A minibinder against the bacterial thioesterase YciA

A loop phenylalanine, lying just beyond an edge strand, was the landmark of this site on the acyl-CoA thioester hydrolase YciA. A 65-residue minibinder met it from two directions, with an extended N-terminal segment and with the start of a helix.

Target sequence: MSERIPSGELCVRTLAMPGDTNPNGDIFGGWVLSQMDIAGGIYSGKRCSGRTVTVAVDSMTFHRPVLVGDVVCCYCETVKEGNTSLAVKIEAWVIRKHESHRTIVTEGVFTYVAVDENRKPRSINSSEY

Starting binder sequence: EVTVNVKIRVPDPENADIFREALRRAIEIIKKKPFDSAEEEFVGFMKLWAKLMKELQEEAEKEKQ

The two are predicted to dock like this:
């Protein structure tokens, strides 16, 4: 029996704070999605050598809630490259407070488009510099 | 474990700000609602976000007319 491990490049590591909780004391799912989008922005910006914008989210899977004090780790992996677009699988994992192992909490596919200074699509292989 | 098969898309990258604005609005609305579980909150959030995306996209399209 093997445990799942993160796939992709770690792009964001963030501590979940009390101000982001829902009434049940769990971290809001929307906050987690925001962290994943930030990670995808960093990842896609590096791949595309410049500004990218988020244009789609697909196939979101919720596994477990994020708790206050969790360290949220977002991993990114390219699943498709188009001319101007990049589809990125993003996995959100947590390190629970006082634990050392990682537990997957949410995953999905985010699509980014490389844009120039006028916010027009550009090739992912060009440089905005 | 629950998977939400909602496609949330902005066809015109120039309107990508709608993506995050809808996200922001969905978070504010969800904060005010009780849910029985984190799974139900997640599902409710994803559906709300998709709805707000459609509404904001339609507004942007009308402004271009």
């Amino acid at each position: 029996m093997s445990e799942r491990i993160p796939s992709g490049e770690l792009c964001v590591r963030t501590l979940a704070m009390p101000g982001d909780t829902n009434p049940n004391g769990d971290i809001f799912g929307g906050w987690v999605l925001s962290q994943m989008d930030i990670a995808g922005g960093i990842y896609s910006g590096k791949r595309c050598s410049g500004r990218t914008v988020t244009v789609a989210v697909d196939s979101m899977t919720f596994h477990r809630p994020v708790l206050v004090g969790d360290v949220v780790c977002c991993y990114c992996e390219t699943v498709k490259e188009g001319n101007t677009s990049l589809a990125v699988k993003i996995e959100a994992w947590v390190i629970r407070k006082h634990e050392s192992h990682r537990t997957i909490v949410t995953e999905g596919v985010f699509t980014y488009v490389a844009v120039d200074e006028n916010r027009k699509p550009r090739s992912i292989n060009s440089s905005e510099y | 474990e629950v998977t939400v098969n909602v496609k949330i898309r902005v066809p015109d990258p120039e309107n990508a700000d709608i993506f995050r604005e809808a996200l922001r609005r969905a978070i504010e609305i969800i904060k005010k609602k009780p849910f029985d579980s984190a799974e139900e909150e997640f599902v409710g959030f994803m559906k709300l976000w998709a709805k707000l995306m459609k509404e904001l996209q339609e507004e942007a399209e009308k402004e271009k007319q």

All structures and changes in binding were predictions, and none was measured. Each design added substitutions to the best binder so far, called the parent sequence.

At the start, the binder's N-terminal segment paired backbone to backbone with target Val55, Val57, Met60 and the landmark, Phe62. Its first helix ran from target Val53 past Asp37 to Phe28. Its second helix covered target Phe62, Met60 and the helical stretch containing Gly29, Gly30 and Leu33.

Applied to the starting binder, R9K and R20H were predicted to be neutral for binding. In the binder's strand, Lys9 still lay against target Ala56 but lost arginine's salt bridge to Asp58. In the first helix, His20 replaced a salt bridge to target Asp37 with a hydrogen bond. Neither ion pair appeared essential, and the parent sequence was kept.

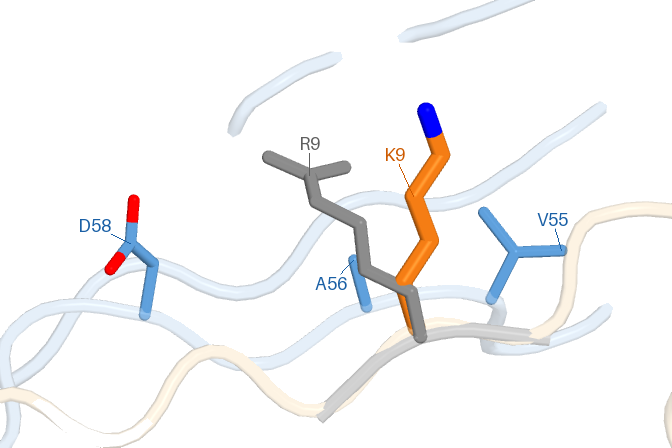
R9K beside target Val55, Ala56 and Asp58, with the old side chain in gray, the new one in orange and target residues in blue. The close-ups each come from a single predicted structure, whose polar contacts are dashed; the description keeps to bonds found in a majority of the models.

With E1G and W49F, the parent sequence was outperformed in the prediction, and this design replaced it. Glycine at the N-terminus gave up the glutamate's packing on target Thr61 and His63. In the second helix, Phe49 kept contact with target Leu33 but no longer reached Val57, while binder Leu23 and Met46 also settled onto Leu33. The smaller ring may have let the helices close around that leucine, although the two substitutions were not separated.

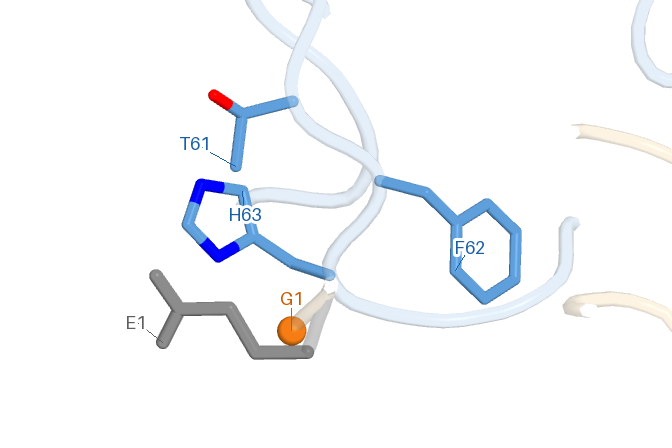
E1G near target Thr61, Phe62 and His63.

Carrying R20H and P34G, the binder was predicted to be stronger, and both were carried forward. Arg20 had only grazed target Asp37 in this parent, whereas His20 hydrogen-bonded to it. Gly34, in the loop between the helices, made no stable target contact, and binder Phe45 gained one with target Gly29. Since R20H had also appeared in a neutral design, the benefit may have depended on a more flexible loop or on the new background.

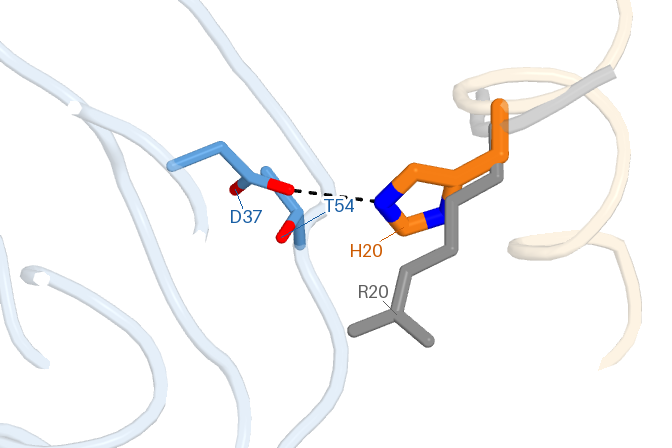
R20H with target Asp37 and Thr54.

The design with G1E and K31R was predicted to lower affinity and was dropped. The restored Glu1 touched and hydrogen-bonded to target His63, while Arg31, late in the first helix, rested on target Phe28 as lysine had. The contacts did not explain the loss.

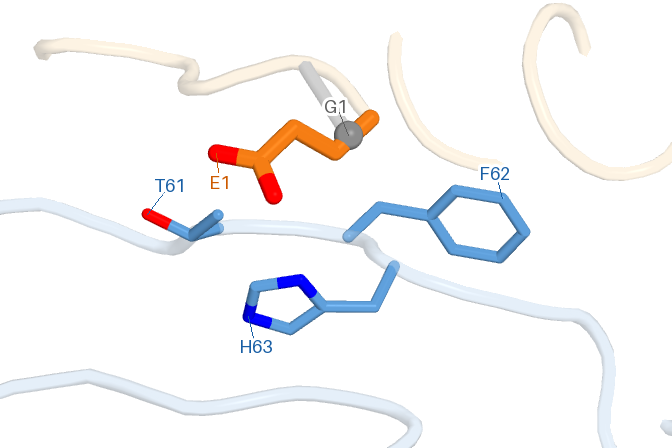
G1E near target Thr61, Phe62 and His63.

F42T and F45R were predicted to be severely detrimental to binding, and the design was discarded. No reliable complex could be modelled. In the parent's second helix, Phe42 had covered target Met60, Phe62 and Thr106, and Phe45 had lain over Gly29, Gly30 and Leu33. A small polar residue and a charged one were probably poor replacements on this largely nonpolar surface.

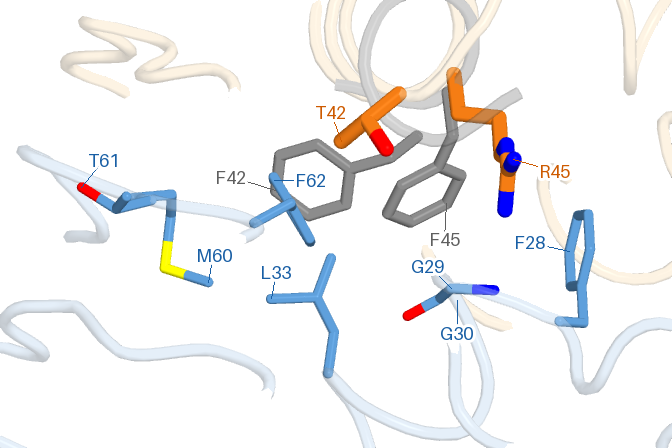
F42T and F45R with target Phe28, Gly29, Gly30, Leu33, Met60 and Phe62.

With P13V and K31R, the parent sequence was matched in predicted binding and stayed in place. Val13, in the loop after the strand, kept proline's contact with target Val113 and added Pro121, but binder Glu14 lost its salt bridge to target Lys120. Arg31 again lay on target Phe28. The gain in packing and the lost ion pair may have cancelled.

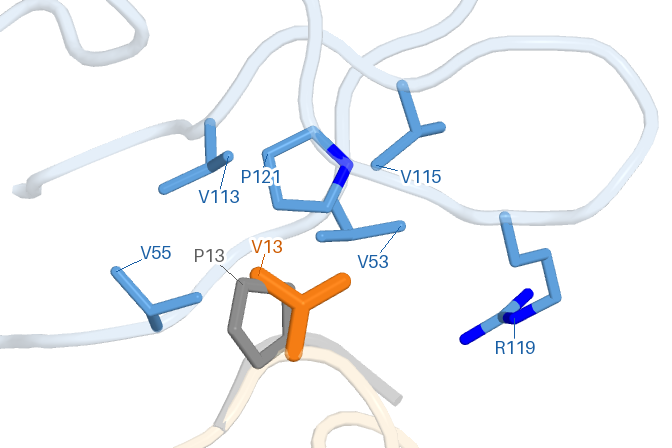
P13V among target Val53, Val55, Val113, Val115, Arg119 and Pro121.

Carrying V4L and F49W, the binder was expected to be weaker, so neither was kept. Leu4 preserved the backbone hydrogen bond to target Met60, and Trp49 still touched target Leu33. However, binder Leu23 came off Leu33, and Ala38 and Phe42 lost target Asp26 and Thr106, respectively. This fitted the idea that tryptophan crowded the helices, though Leu4 could have contributed.

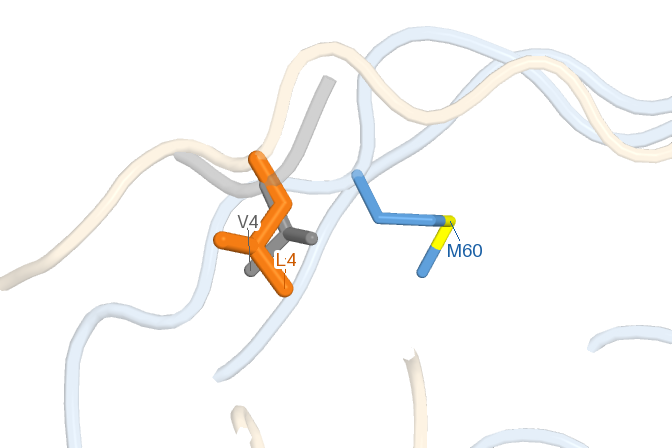
V4L beside target Met60.

The A16G and F49S design was scored as lowering predicted affinity and was set aside. Ser49 lost the hold on target Leu33. Gly16, in the first helix, exchanged packing on target Val53 for a backbone hydrogen bond to Arg119, and binder Asp17 lost its salt bridge to that arginine. Both substitutions removed nonpolar surface, and glycine may also have loosened the helix.

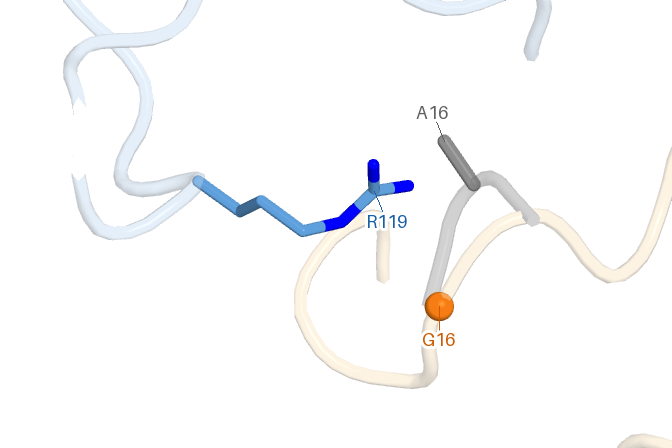
A16G near target Arg119, with the old binder laid onto the new pose.

Applied together, K7W and F42M were predicted to be highly detrimental, leaving the parent sequence unchanged. Trp7, just before the strand, lay against target Asp58, where lysine had made little target contact. Met42 touched target Gly29 and Phe62 but lost Met60 and Thr106, and binder Phe45 slipped off Gly29. A flexible chain probably filled this space less well than a broad ring, though the tryptophan's share was unknown.

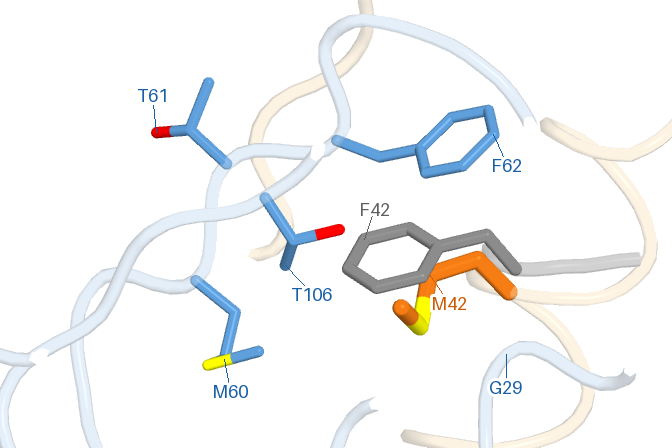
F42M with target Gly29, Met60, Thr61, Phe62 and Thr106.

With T3N and F19I, the parent sequence was surpassed in computed binding, and both substitutions were adopted. Near the N-terminus, Asn3 made only light contact where threonine had hydrogen-bonded to target Thr61. In the first helix, Ile19 kept target Thr54 and traded Val57 for Val55, while binder Phe42 gained target Gly29. A compact branched side chain may have seated the helix better against the target strand.

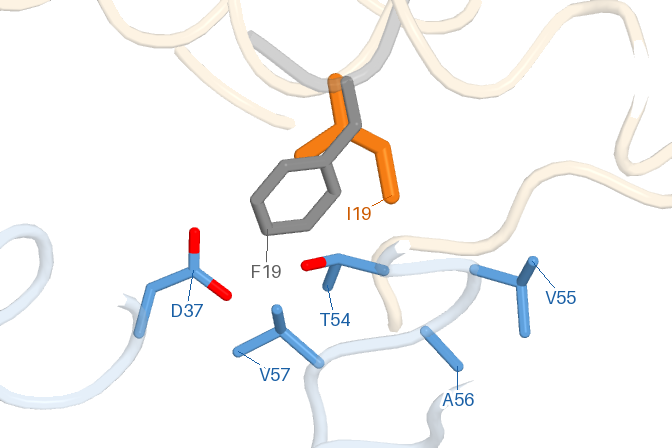
F19I with target Asp37, Thr54, Val55, Ala56 and Val57.

Carrying P13A and F35M, the binder was predicted to be weaker and was not kept. Ala13 still touched target Val113 but no longer Val55. Met35, between the helices, lost the backbone hydrogen bond that Phe35 had made to target Asn24, and binder Phe42 left Gly29. Either the smaller residue at position 13 or a shifted loop could have been responsible.

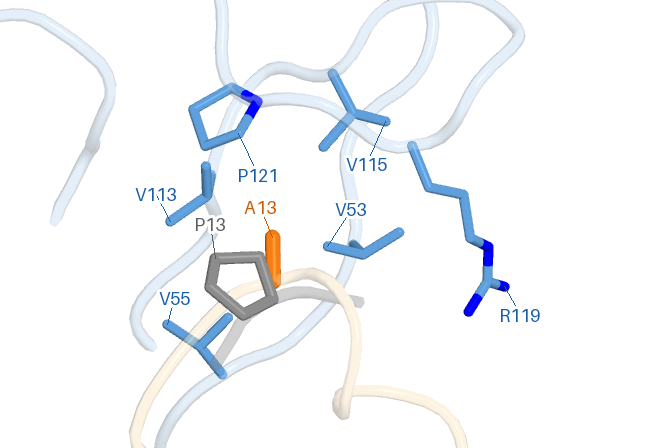
P13A among target Val53, Val55, Val113, Val115, Arg119 and Pro121.

The design combining R9E and P13V was predicted to enhance affinity and became the parent sequence. Glu9 lay on target Ala56 just as arginine had, and no salt bridge was left there to lose. Val13 traded target Val55 for Pro121 while keeping Val113, and binder Val10 picked up Val55. Binder Glu14 again lost target Lys120. P13V had earlier been part of a neutral design, so Glu9 or the changed background may have mattered, but the contacts did not settle it.

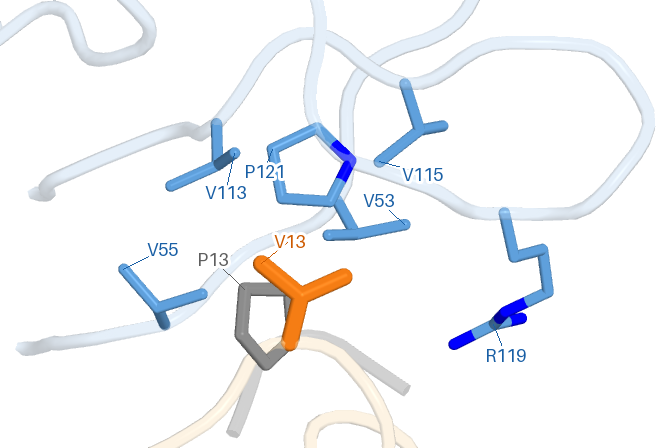
P13V among target Val53, Val55, Val113, Val115, Arg119 and Pro121.

I19R and M46Q were predicted to be very damaging to binding, and the design was rejected without yielding a dependable pose. Ile19 had rested on target Thr54 and Val55, and Met46, in the second helix, on Leu33 and Met60. Placing charged and polar groups in these enclosed positions probably disturbed the interface, the binder's own core or both.

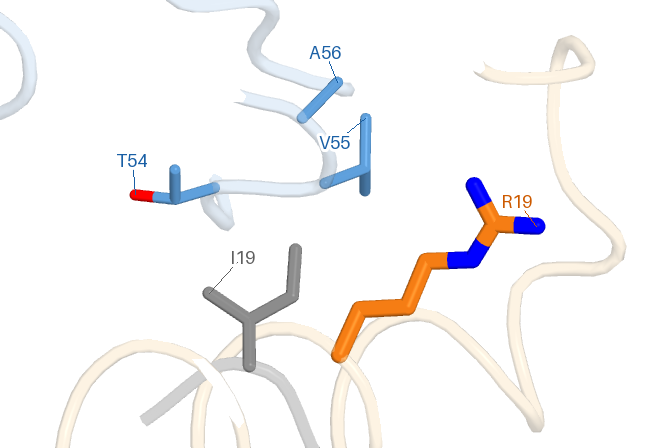
I19R beside target Thr54, Val55 and Ala56.

With D36F and F45W, the parent sequence remained by far the better predicted binder. Again, the complex could not be placed with confidence. Asp36, in the loop before the second helix, had only brushed target Asn24, whereas Phe45 had fitted closely over Gly29, Gly30 and Leu33. Glycines let a ring approach the backbone, and an indole may have been too large for that fit. Losing the aspartate could also have destabilized the start of the helix.

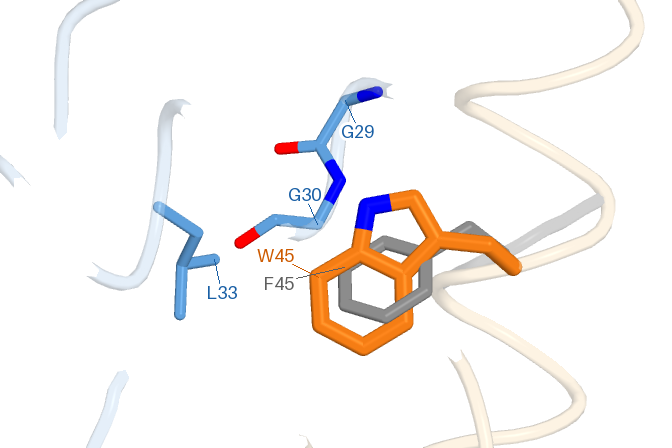
F45W with target Gly29, Gly30 and Leu33.

Carrying I19L and K31L, the binder was expected to be much weaker, and the design was dropped. Leu19 made the same contacts as isoleucine, and Leu31 added target Asn22 to Phe28. Binder Ile27 and Phe45 also gained target Phe28, but Ala38 left Phe62, and both Phe45 and the Glu41 hydrogen bond left Gly29. The helices seemed to have shifted toward Phe28 at the expense of better contacts.

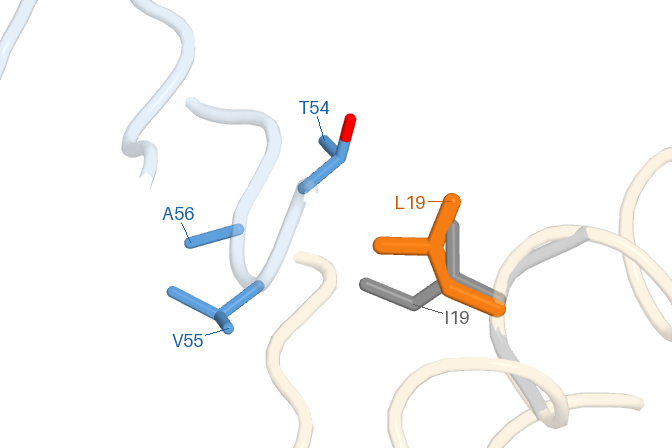
I19L beside target Thr54, Val55 and Ala56.

The V4R and E41L design was predicted to lower affinity sharply and was discarded, with no trustworthy pose. In the second helix, Glu41 had lain against target Phe28 and hydrogen-bonded to the backbone of Gly29, a bond that a leucine side chain cannot make. Val4 had paired with the backbone of target Met60, and arginine may have been too long and polar there.

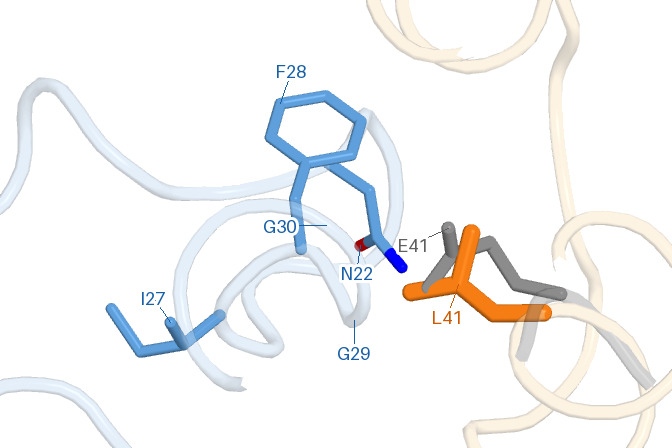
E41L near target Asn22, Ile27, Phe28, Gly29 and Gly30, with the variant laid onto the earlier design's pose.

Applied to this parent sequence, K7A and E39A were predicted to be detrimental and were not retained. Ala7 largely lost the contact that lysine now made with target Asp58, and neighbouring Ile8 stopped packing on target Val57. Ala39, early in the second helix, still touched target Phe62. Shortening the two side chains probably left the edges of the interface less well covered.

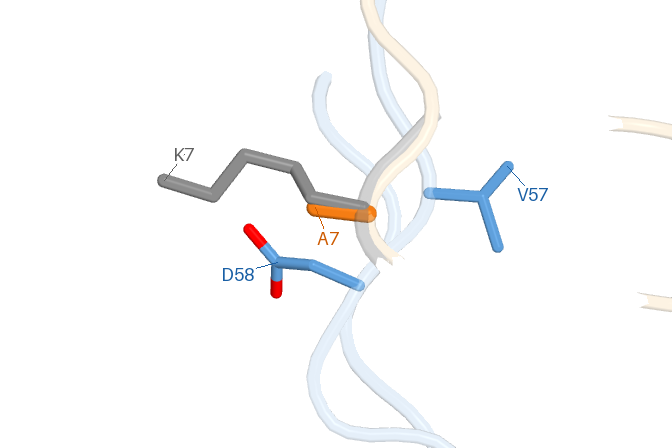
K7A beside target Val57 and Asp58.

With K7R and A38V, the parent sequence stayed far ahead in predicted binding. Arg7 gained a salt bridge to target Asp58, and Val38 touched target Asp26, Phe62 and Pro65 as alanine had. Binder Phe45, however, lost both target Gly29 and Leu33. The extra bulk at the start of the second helix may have levered it away, a cost that the new ion pair did not appear to repay.

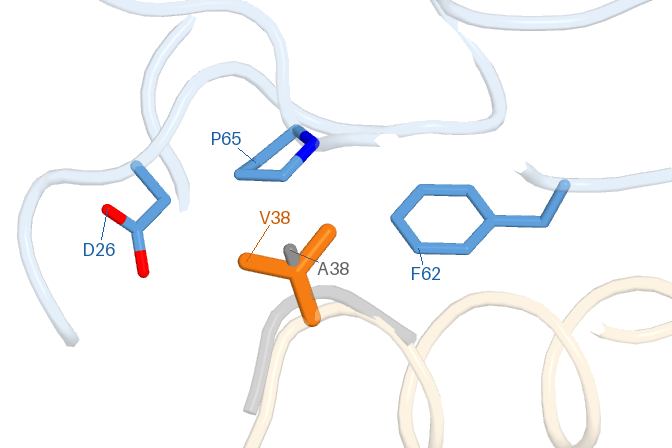
A38V with target Asp26, Phe62 and Pro65.

Carrying I8L and E39M, the binder was predicted to be far weaker, and the parent sequence was kept. Leu8 retained the strand's backbone bond and packing with target Val57, and Met39 remained on target Phe62. Yet binder Phe42 and Phe45 both lost target Gly29. The local contacts gave no explanation, although a small change in the binder's core could have repositioned the second helix.

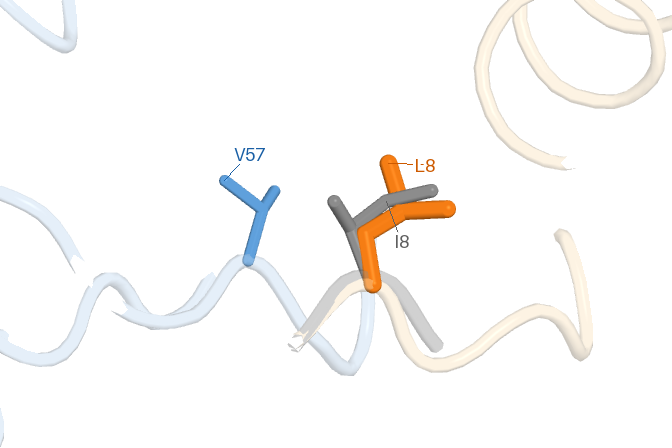
I8L beside target Val57.

The best design overall was the one produced by R9E and P13V. It also carried E1G, T3N, F19I, R20H, P34G and W49F, and was predicted to bind far better than the starting binder. Its interface was modelled with confidence, and in that model Asn3 did hydrogen-bond to target Thr61.

Final binder sequence: GVNVNVKIEVPDVENADIIHEALRRAIEIIKKKGFDSAEEEFVGFMKLFAKLMKELQEEAEKEKQ

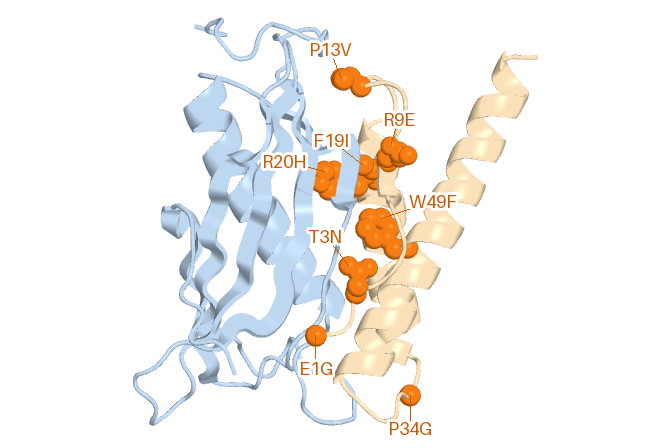
The final complex, with the target in pale blue, the binder in pale orange and the side chains that differ from the start as orange spheres.

Taken together, the predictions favored a binder that paired its backbone with target Val55, Val57, Met60 and Phe62 and laid a helix closely over Gly29, Gly30 and Leu33. On that helix they favored a small Ala38, a hydrogen-bonding Glu41, phenylalanines at 42, 45 and 49, and a nonpolar Met46. Elsewhere on the binder, the preferred designs had branched Ile8, Val13 and Ile19 against the target's valines, His20 toward target Asp37, and a loop whose backbone reached target Asn24. Because substitutions came in pairs, these preferences were inferences.

The predictions disfavored polar or charged replacements at binder positions 19, 42, 45, 46 and 49, tryptophan at 45 or 49, and added bulk at 38. Even swaps from isoleucine to leucine appeared in much poorer designs. Peripheral salt bridges counted for little, whereas every design seen to pull binder Phe45 off target Gly29 was predicted to bind far worse.